User: The target is a DUF2067 domain-containing protein from Thermoprotei: MEMMKAKYLVFSFRNSNEAIRFVEYIQRRLRGENVNIAVKGNKVKVILFRGQQDLDILASIVKKEYKDWILSTRKNVNGLYRHSIARLLRSAILETSIPINSIVDILRLKGFEARIREEYVETTADFDQVLKITELFSRNYKKVLELTGYTPMARRVVAIAMTVCEMDVTLLTEKLIKIGVIFLDGNSGRKSLKMSYREAISKIAELCEEHGDKNY

The starting nanobody is: QVQLVESGGGLVQPGGSLRLSCAASGSDFSRNMMGWYRQAPGKQRELVAHISSYGYINYADSVKGRFTISRDNAKNTVYLQMNSLKPEDTAVYYCNEKDTLSDLGLDSSGPPKTSWGQGTQVTVSS

Computed backbone of the complex, before any changes:
């Protein structure tokens, strides 16, 4: 009979509300593990039960989850959250593999500051905003990948535009053809970009009917 | 060439109010993120508030409920209304403009093209 061992982890938070929110997150993340989680004021105690070798691995995972959760929920001095790419992709309900660079371009087109720094998306958008964009793009990208008659780069541009403008593929493709971003190549019969990829996605900023002329 | 000119700083007693203004020229103001940062002596420059081209607003926790950021795209001007001022708010306040589309489609690691004003002093002293 193998002896059950325990490891104790204590995490500190700014206040009890933050501690409770972390407990809600980490309980879902550790579902199925032999753990005890208790909140006391602004602290969370996590007790892990396993064989010793597995215990050190699990403890390392929980510590990483804490660090990444803090980075995703607290802005730095420049007002930026830092969302782990791995955590984002694990948390999202993805219908297809997606290029993370497209998520950054979509965030930028929607008025957020965004870039990739090491293993993180650094952005003014909170985790829920990035997650919703990621899941929506995944659905749109799958739809476009299932269609015939588009070049790979045209598919990428169409899927990005569908996500930014929240339009279906048919209406959006018609708009992109009308403004000269996409053309139907008479030789191949395929929809292709009429300009570079960079130029094409820059035109998306002009495509959606909502303008940046409003005061706030 | 982008120019950002701040105004409205000064000396005020605790509990007082000031309104900062920043006039922008040489940029596509309505499509850019506008913000206010501050730097007290010996401290790192920190965000006070920013407002996106779509009207998303974010405040530092230390000023939430006391400060209000707004923008007038017709006048290319961003404002910071500062109420219930505290000695801890004493700093040089900088206007900031970010072109969040500057590396669109090129480099996901690239920072936005950023312009800064020269700053305006706010002193809260009893």
């Amino acid at each position: 009979m193998e002896m059950m061992k325990a490891k104790y982890l204590v995490f500190s938070f700014r206040n009890s509300n933050e501690a409770i929110r972390f407990v809600e997150y980490i309980q879902r993340r550790l579902r199925g593990e032999n753990v005890n989680i208790a909140v006391k004021g602004n602290k969370v105690k996590v007790i892990l039960f396993r064989g010793q070798q597995d215990l050190d691995i699990l403890a390392s995972i929980v510590k990483k989850e804490y660090k990444d959760w803090i980075l995703s929920t607290r802005k730095n001095v420049n007002g930026l959250y830092r969302h782990s790419i791995a955590r984002l992709l694990r948390s999202a309900i993805l219908e297809t593999s997606i290029p993370i660079n497209s998520i950054v371009d979509i965030l930028r087109l929607k008025g957020f500051e965004a870039r990739i720094r090491e293993e993180y998306v650094e952005t003014t958008a909170d985790f829920d905003q990035v997650l919703k964009i990621t899941e929506l793009f995944s659905r749109n990208y799958k739809k476009v990948l299932e269609l015939t008659g588009y070049t790979p780069m045209a598919r990428r541009v169409v899927a990005i535009a569908m996500t930014v403008c929240e339009m279906d593929v048919t209406l959006l493709t018609e708009k992109l053809i009308k403004i000269g971003v996409i053309f139907l190549d008479g030789n191949s019969g395929r929809k292709s970009l009429k300009m570079s990829y960079r130029e094409a996605i820059s035109k998306i900023a002009e495509l959606c009917e909502e303008h940046g002329d409003k005061n706030y | 060439q982008v120019q950002l000119v701040e105004s409205g700083g000064g000396l005020v007693q605790p509990g007082g109010s000031l309104r900062l203004s920043c006039a922008a020229s040489g940029s596509d103001f309505s499509r850019n993120m506008m913000g206010w940062y501050r730097q007290a002596p010996g401290k790192q420059r920190e965000l006070v508030a920013h407002i996106s081209s779509y009207g998303y607003i974010n405040y530092a926790d230390s000023v939430k409920g006391r400060f209000t950021i707004s923008r007038d795209n017709a006048k290319n001007t961003v404002y910071l209304q500062m109420n219930s001022l505290k000695p801890e708010d004493t700093a040089v306040y900088y206007c900031n403009e970010k072109d969040t589309l500057s590396d669109l489609g090129l480099d996901s690691s690239g920072p936005p093209k950023t312009s800064w004003g020269q700053g305006t002093q706010v002193t809260v002293s009893s």

Where do they meet?

Model: The binder's CDR3 lies along the target's Asn101, Asp105, Arg108 and Leu109, reaching Glu113, Ile116 and Ile201. CDR2 sits by target residues 109 to 112, while the framework meets the target's Lys75, Val77 and C-terminal tail. Numbering is sequential along each chain, with no antibody scheme. Every structure and outcome here is computed rather than measured.

User: What does the first round, Ser30Arg+Ser108Tyr, do?

Model: It brings a predicted gain and becomes the incumbent, the design to beat. In CDR3, Tyr108 trades serine's hydrogen bond to target Asn101 for one to Asp105, and packs against both. CDR1's Arg30 only brushes the target, but its neighbour Arg31 gains a salt bridge to target Glu209. Either swap could be responsible.

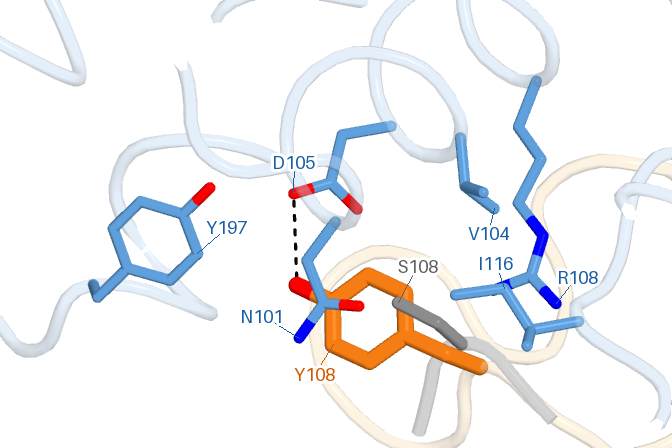
Ser108Tyr by target Asn101, Val104 and Asp105, with the old side chain gray, the new one orange and target residues blue. The close-ups each come from a single predicted structure, whose polar contacts are dashed; the discussion ignores those that don't recur across predictions.

User: And Tyr54Trp+Thr100Phe?

Model: A large predicted loss, with no reliable placement of the binder. In the incumbent, Tyr54 hydrogen-bonds to the backbone of target Leu109, and Thr100 rests on target Phe112 and Glu113. Two bigger rings may crowd this loop.

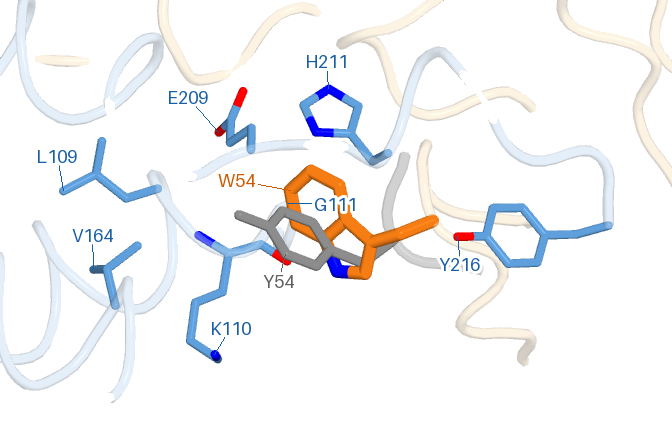
Tyr54Trp overlaid on the earlier pose, near target Leu109, Lys110 and Gly111.

User: What about Tyr54Lys+Tyr108Ser?

Model: The prediction is essentially level, so the incumbent stays. Lys54 gives up tyrosine's hydrogen bond and only skims the target, while Ser108 recovers its bond to target Asn101. Neither tyrosine looks indispensable, though the swaps could offset each other.

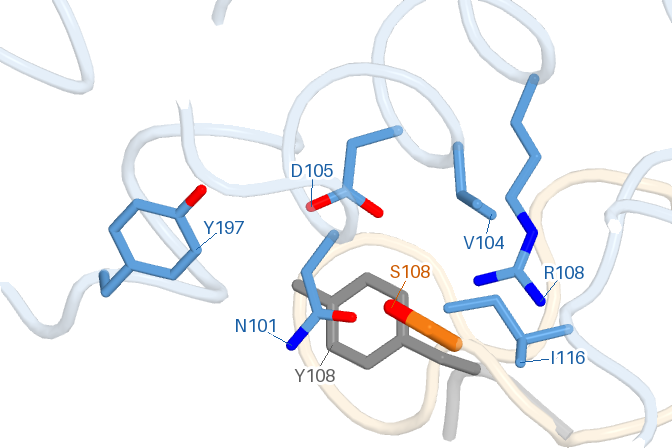
Tyr108Ser near target Asn101, Val104 and Ile116.

User: Next, Ser52Thr+Lys98Ser+Leu104Val+Tyr108Met?

Model: The predicted loss is large, and no dependable pose emerges. Serine cannot keep Lys98's salt bridge to target Glu113, and methionine lacks Tyr108's hydroxyl for bonding to target Asp105. With four swaps, the cause stays open.

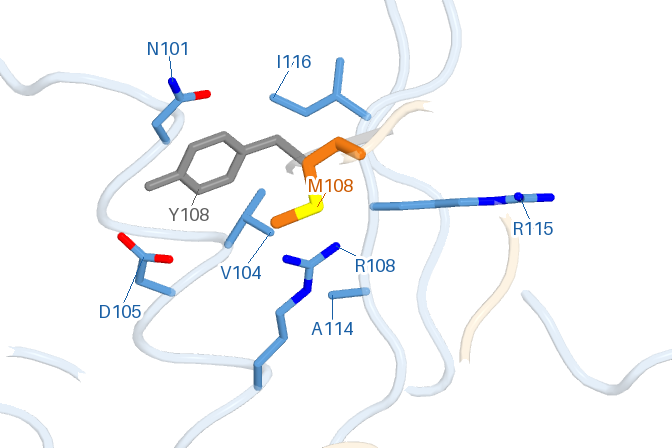
Tyr108Met overlaid on the earlier pose, near target Val104, Asp105 and Arg108.

User: How does Leu104Phe+Ser109Asp fare?

Model: It gives a predicted loss. The binder's Leu104 nestles among target Asp105, Arg108, Leu109 and Ile201, whereas phenylalanine finds no stable contact, and the flanking binder residues 103 and 105 lose their backbone hydrogen bonds. Asp109 stays as peripheral as serine, so the ring is probably a poor fit.

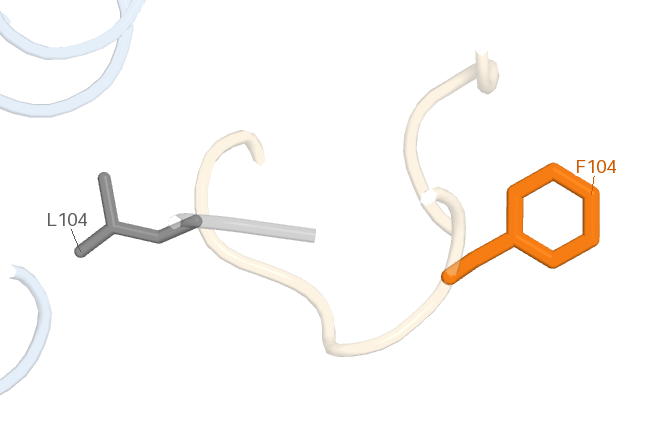
Leu104Phe, with the old binder overlaid on the new pose and no target residue close enough to draw.

User: Ser52Ile+Tyr108Phe?

Model: This is a large predicted loss, without a trustworthy pose. CDR2's Ser52 lies just off target Gly111, where a branched side chain may lack room. Phe108 also drops the hydroxyl available to target Asp105.

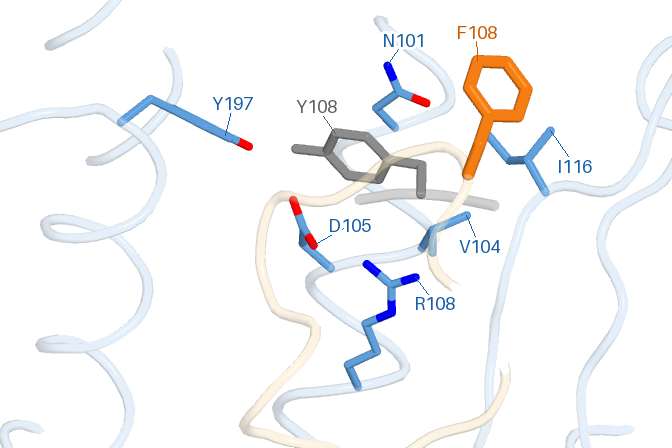
Tyr108Phe near target Asn101, Val104 and Asp105.

User: What happens with Arg30Gly+Ser53Thr+Tyr54Met+Tyr108Gln?

Model: A large loss is predicted. Gln108 keeps the hydrogen bond to target Asp105, and Thr53 changes little. Met54 still leans on target Lys110 but loses the bond to Leu109, and the binder's Arg31 lets go of target Glu209. Those changes may contribute, though none is isolated.

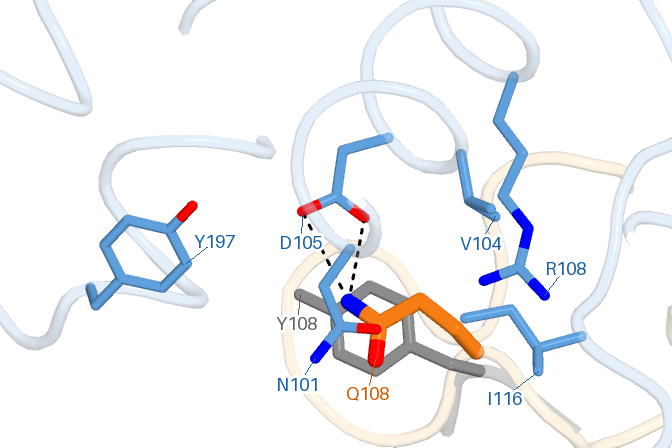
Tyr108Gln near target Asn101, Asp105 and Ile116.

User: And Met33Leu+Ser109Tyr?

Model: No real change is predicted, and the incumbent stands. In CDR1, the shorter leucine loses methionine's packing on target Phe112 and Thr124, while Tyr109 picks up target Ile116. The two may cancel.

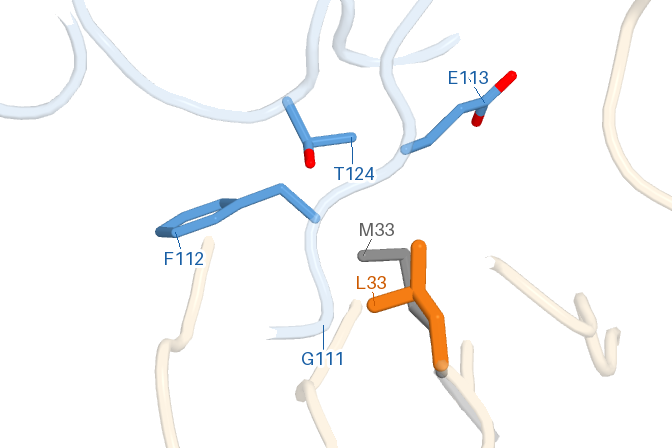
Met33Leu near target Phe112, Glu113 and Thr124.

User: How about Arg31His+Leu101Met+Asp107Leu+Gly110Gln?

Model: Together they produce a predicted loss. His31 touches target Ala205 but forfeits the salt bridge to Glu209. Met101 shifts from target Arg108 toward Ala205, Leu107 loses the backbone bond to that arginine, and Gln110 hardly engages. The new packing apparently cannot replace the lost polar contacts.

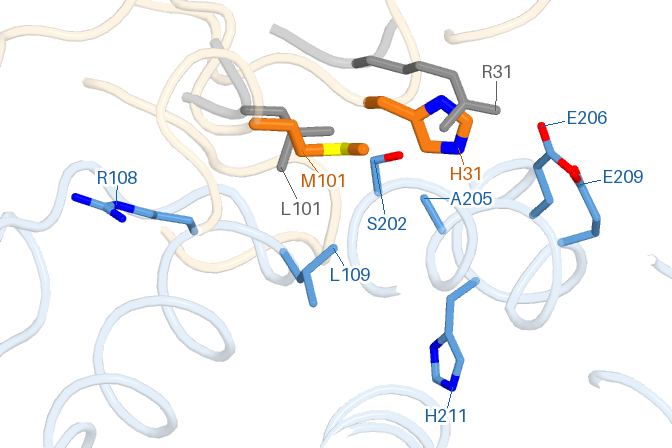
Leu101Met and Arg31His near target Leu109, Ala205 and Glu209.

User: Ile51Val+Ser52Leu+Ser102Thr+Tyr108Phe?

Model: The outcome is a large predicted loss, with the binder's position uncertain. Valine shortens Ile51, which packs against target Tyr216, while Ser102 has little contact to lose. Every enlargement of Ser52 so far accompanies a lost pose, but always alongside a nonpolar replacement for Tyr108, so the two explanations remain tangled.

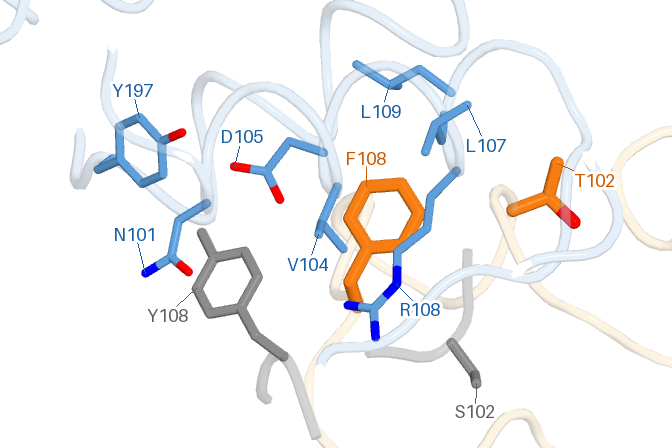
Tyr108Phe and Ser102Thr overlaid on the earlier pose, with target Val104, Asp105 and Leu109.

User: What does Thr100Ala+Leu104Asn do?

Model: It comes out as a predicted loss. Ala100 leaves target Phe112 and Glu113 for Arg108 and Gly111. Asn104 makes no lasting contact, and the flanking backbone bonds disappear, as with phenylalanine. A polar amide seems ill suited to the greasy patch of target Leu109 and Ile201.

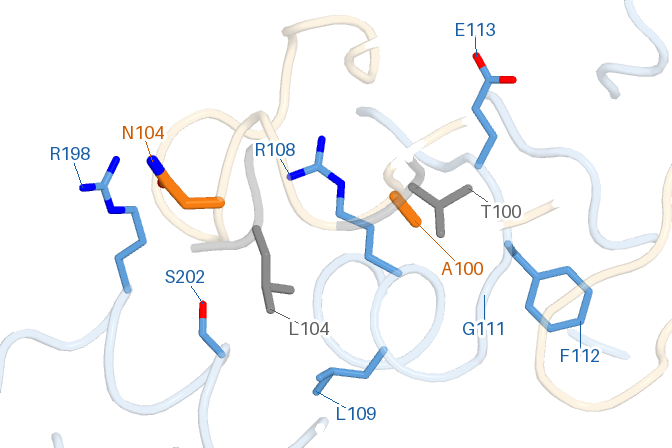
Leu104Asn and Thr100Ala with target Arg108, Leu109 and Phe112.

User: And Tyr54Arg+Thr100Val?

Model: That pair earns a predicted gain and is the new incumbent. Valine, threonine's nonpolar counterpart, keeps target Phe112 and Glu113 and adds Gly111. Arg54 packs on target Lys110 despite their like charges, and loses tyrosine's hydrogen bond. Snugger packing at binder position 100 is a plausible reason, but neither swap is tested alone.

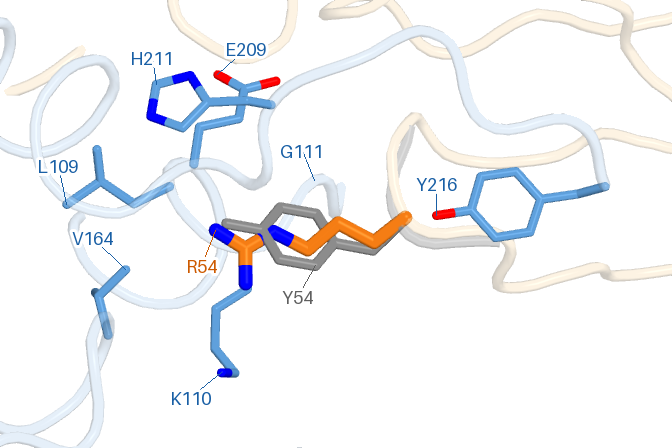
Tyr54Arg near target Leu109, Lys110 and Glu209.

User: Next, Leu104Val+Tyr108Pro?

Model: Predicted binding holds about steady, so neither swap is kept. The binder's Val104 reaches the same four target residues as leucine. Pro108 loses the hydrogen bond to target Asp105 but retains the backbone pairing with Ile116, which suggests some freedom in this side chain.

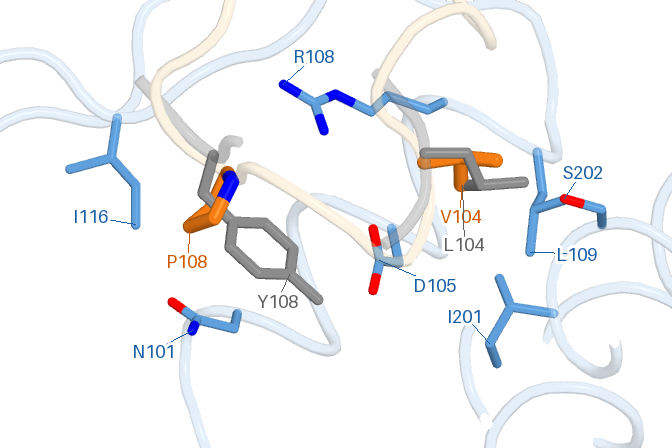
Tyr108Pro and Leu104Val with target Asp105, Leu109, Ile116 and Ile201.

User: What of Arg30Ser+Arg54Gly+Leu104Pro+Tyr108Pro?

Model: Here the predicted loss is large. Ser30 gives up the salt bridge that Arg30 makes to target Glu209 in this incumbent, and Gly54 scarcely reaches target Lys110. Pro104 disengages, and the flanking backbone bonds go too. Pro108 is tolerated in the previous round, so suspicion falls on the other three.

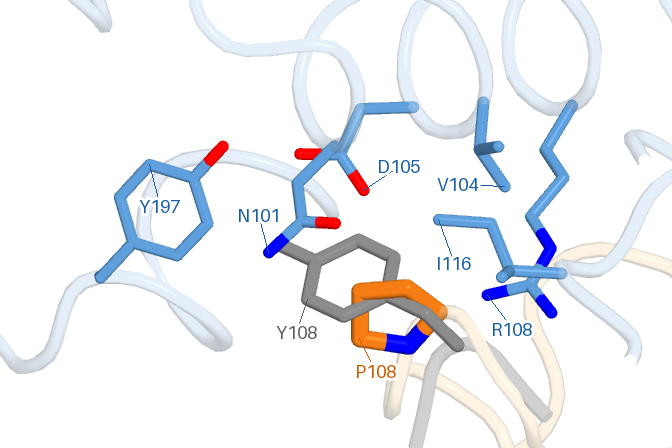
Tyr108Pro near target Asn101, Arg108 and Ile116.

User: Leu104Val+Leu106Tyr+Ser109Glu+Gly110Ala?

Model: A predicted gain makes this the incumbent. The binder's Val104 keeps leucine's contacts and adds target Ser202, Tyr106 takes over the packing on target Arg198, and Ala110 preserves the backbone bond to target Arg108. Glu109 packs on target Ile116 and bonds through its backbone to Arg115, which the binder's Pro111 now touches too. This closer fit may explain the gain, though no single swap can claim it.

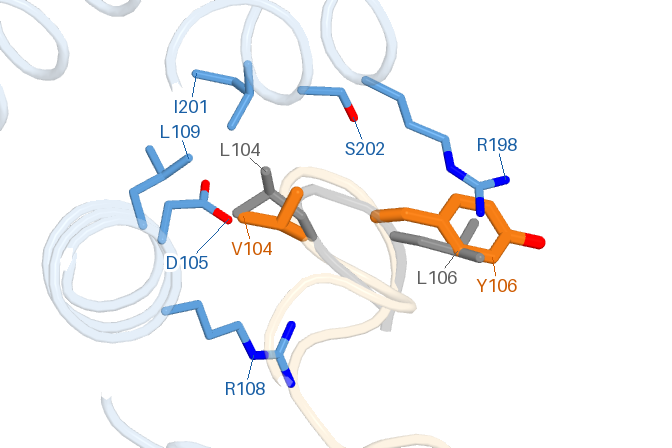
Leu104Val and Leu106Tyr with target Leu109, Arg198, Ile201 and Ser202.

User: How does Ser53Gly+Arg54Glu+Tyr56Leu+Tyr108Asp fare?

Model: It suffers a large predicted loss and yields no convincing pose. The swaps remove Tyr56's ring from target Phe112, loosen the backbone at 53 and reverse the charge at 54. Asp108 would also sit near target Asp105, where repulsion is plausible.

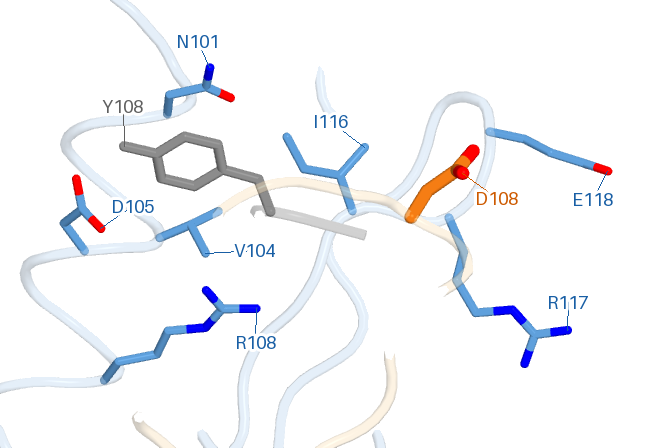
Tyr108Asp overlaid on the earlier pose, near target Asn101, Asp105 and Arg108.

User: And Arg54Ser+Gly55Tyr?

Model: The prediction shows a large loss. Ser54 bonds to the backbone of target Lys110, and Tyr55 meets target Lys214. However, the binder's Ile51 and Arg71 lose their contacts with target Tyr216, and Arg31 loses its salt bridge to target Glu209. A ring replacing glycine may displace the target's tail.

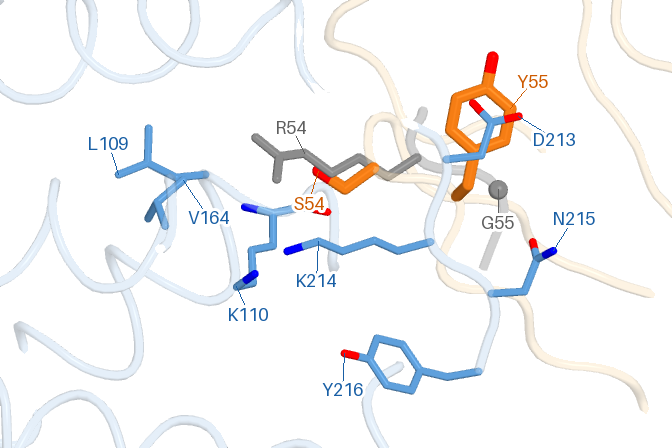
Arg54Ser and Gly55Tyr near target Lys110, Lys214 and Tyr216.

User: Which design is best overall?

Model: The incumbent carrying Ser30Arg+Tyr54Arg+Thr100Val+Leu104Val+Leu106Tyr+Ser108Tyr+Ser109Glu+Gly110Ala, a large predicted gain over the start with a confidently modelled interface. Its sequence is: QVQLVESGGGLVQPGGSLRLSCAASGSDFRRNMMGWYRQAPGKQRELVAHISSRGYINYADSVKGRFTISRDNAKNTVYLQMNSLKPEDTAVYYCNEKDVLSDVGYDYEAPPKTSWGQGTQVTVSS

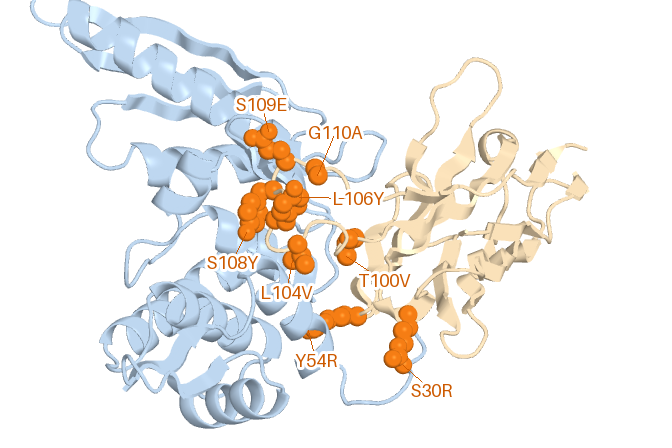
The final complex, with the target pale blue, the binder pale orange and the changed side chains as orange spheres.

User: So what does this target want from a binder?

Model: The predictions favor a CDR3 whose backbone bonds to target Asp105, Arg108 and Ile116. Binder position 104 suits leucine or valine against target Leu109 and Ile201; phenylalanine, asparagine and proline all disengage. Valine fits position 100, over target Gly111 to Glu113. Position 108 accommodates tyrosine, serine or proline, while phenylalanine, methionine and aspartate appear only in designs without a reliable pose.

The best design also pairs its Arg30, Arg31 and Lys98 with target Asp213, Glu209 and Glu113 respectively, rests its Arg54 and Tyr56 on target Lys110 and Phe112, and holds target Tyr216 with Ile51 and Arg71. The predictions lean toward preserving these contacts and avoiding added bulk at binder positions 52 and 55 or a large ring at 100. Since swaps always come in groups, each preference remains an inference.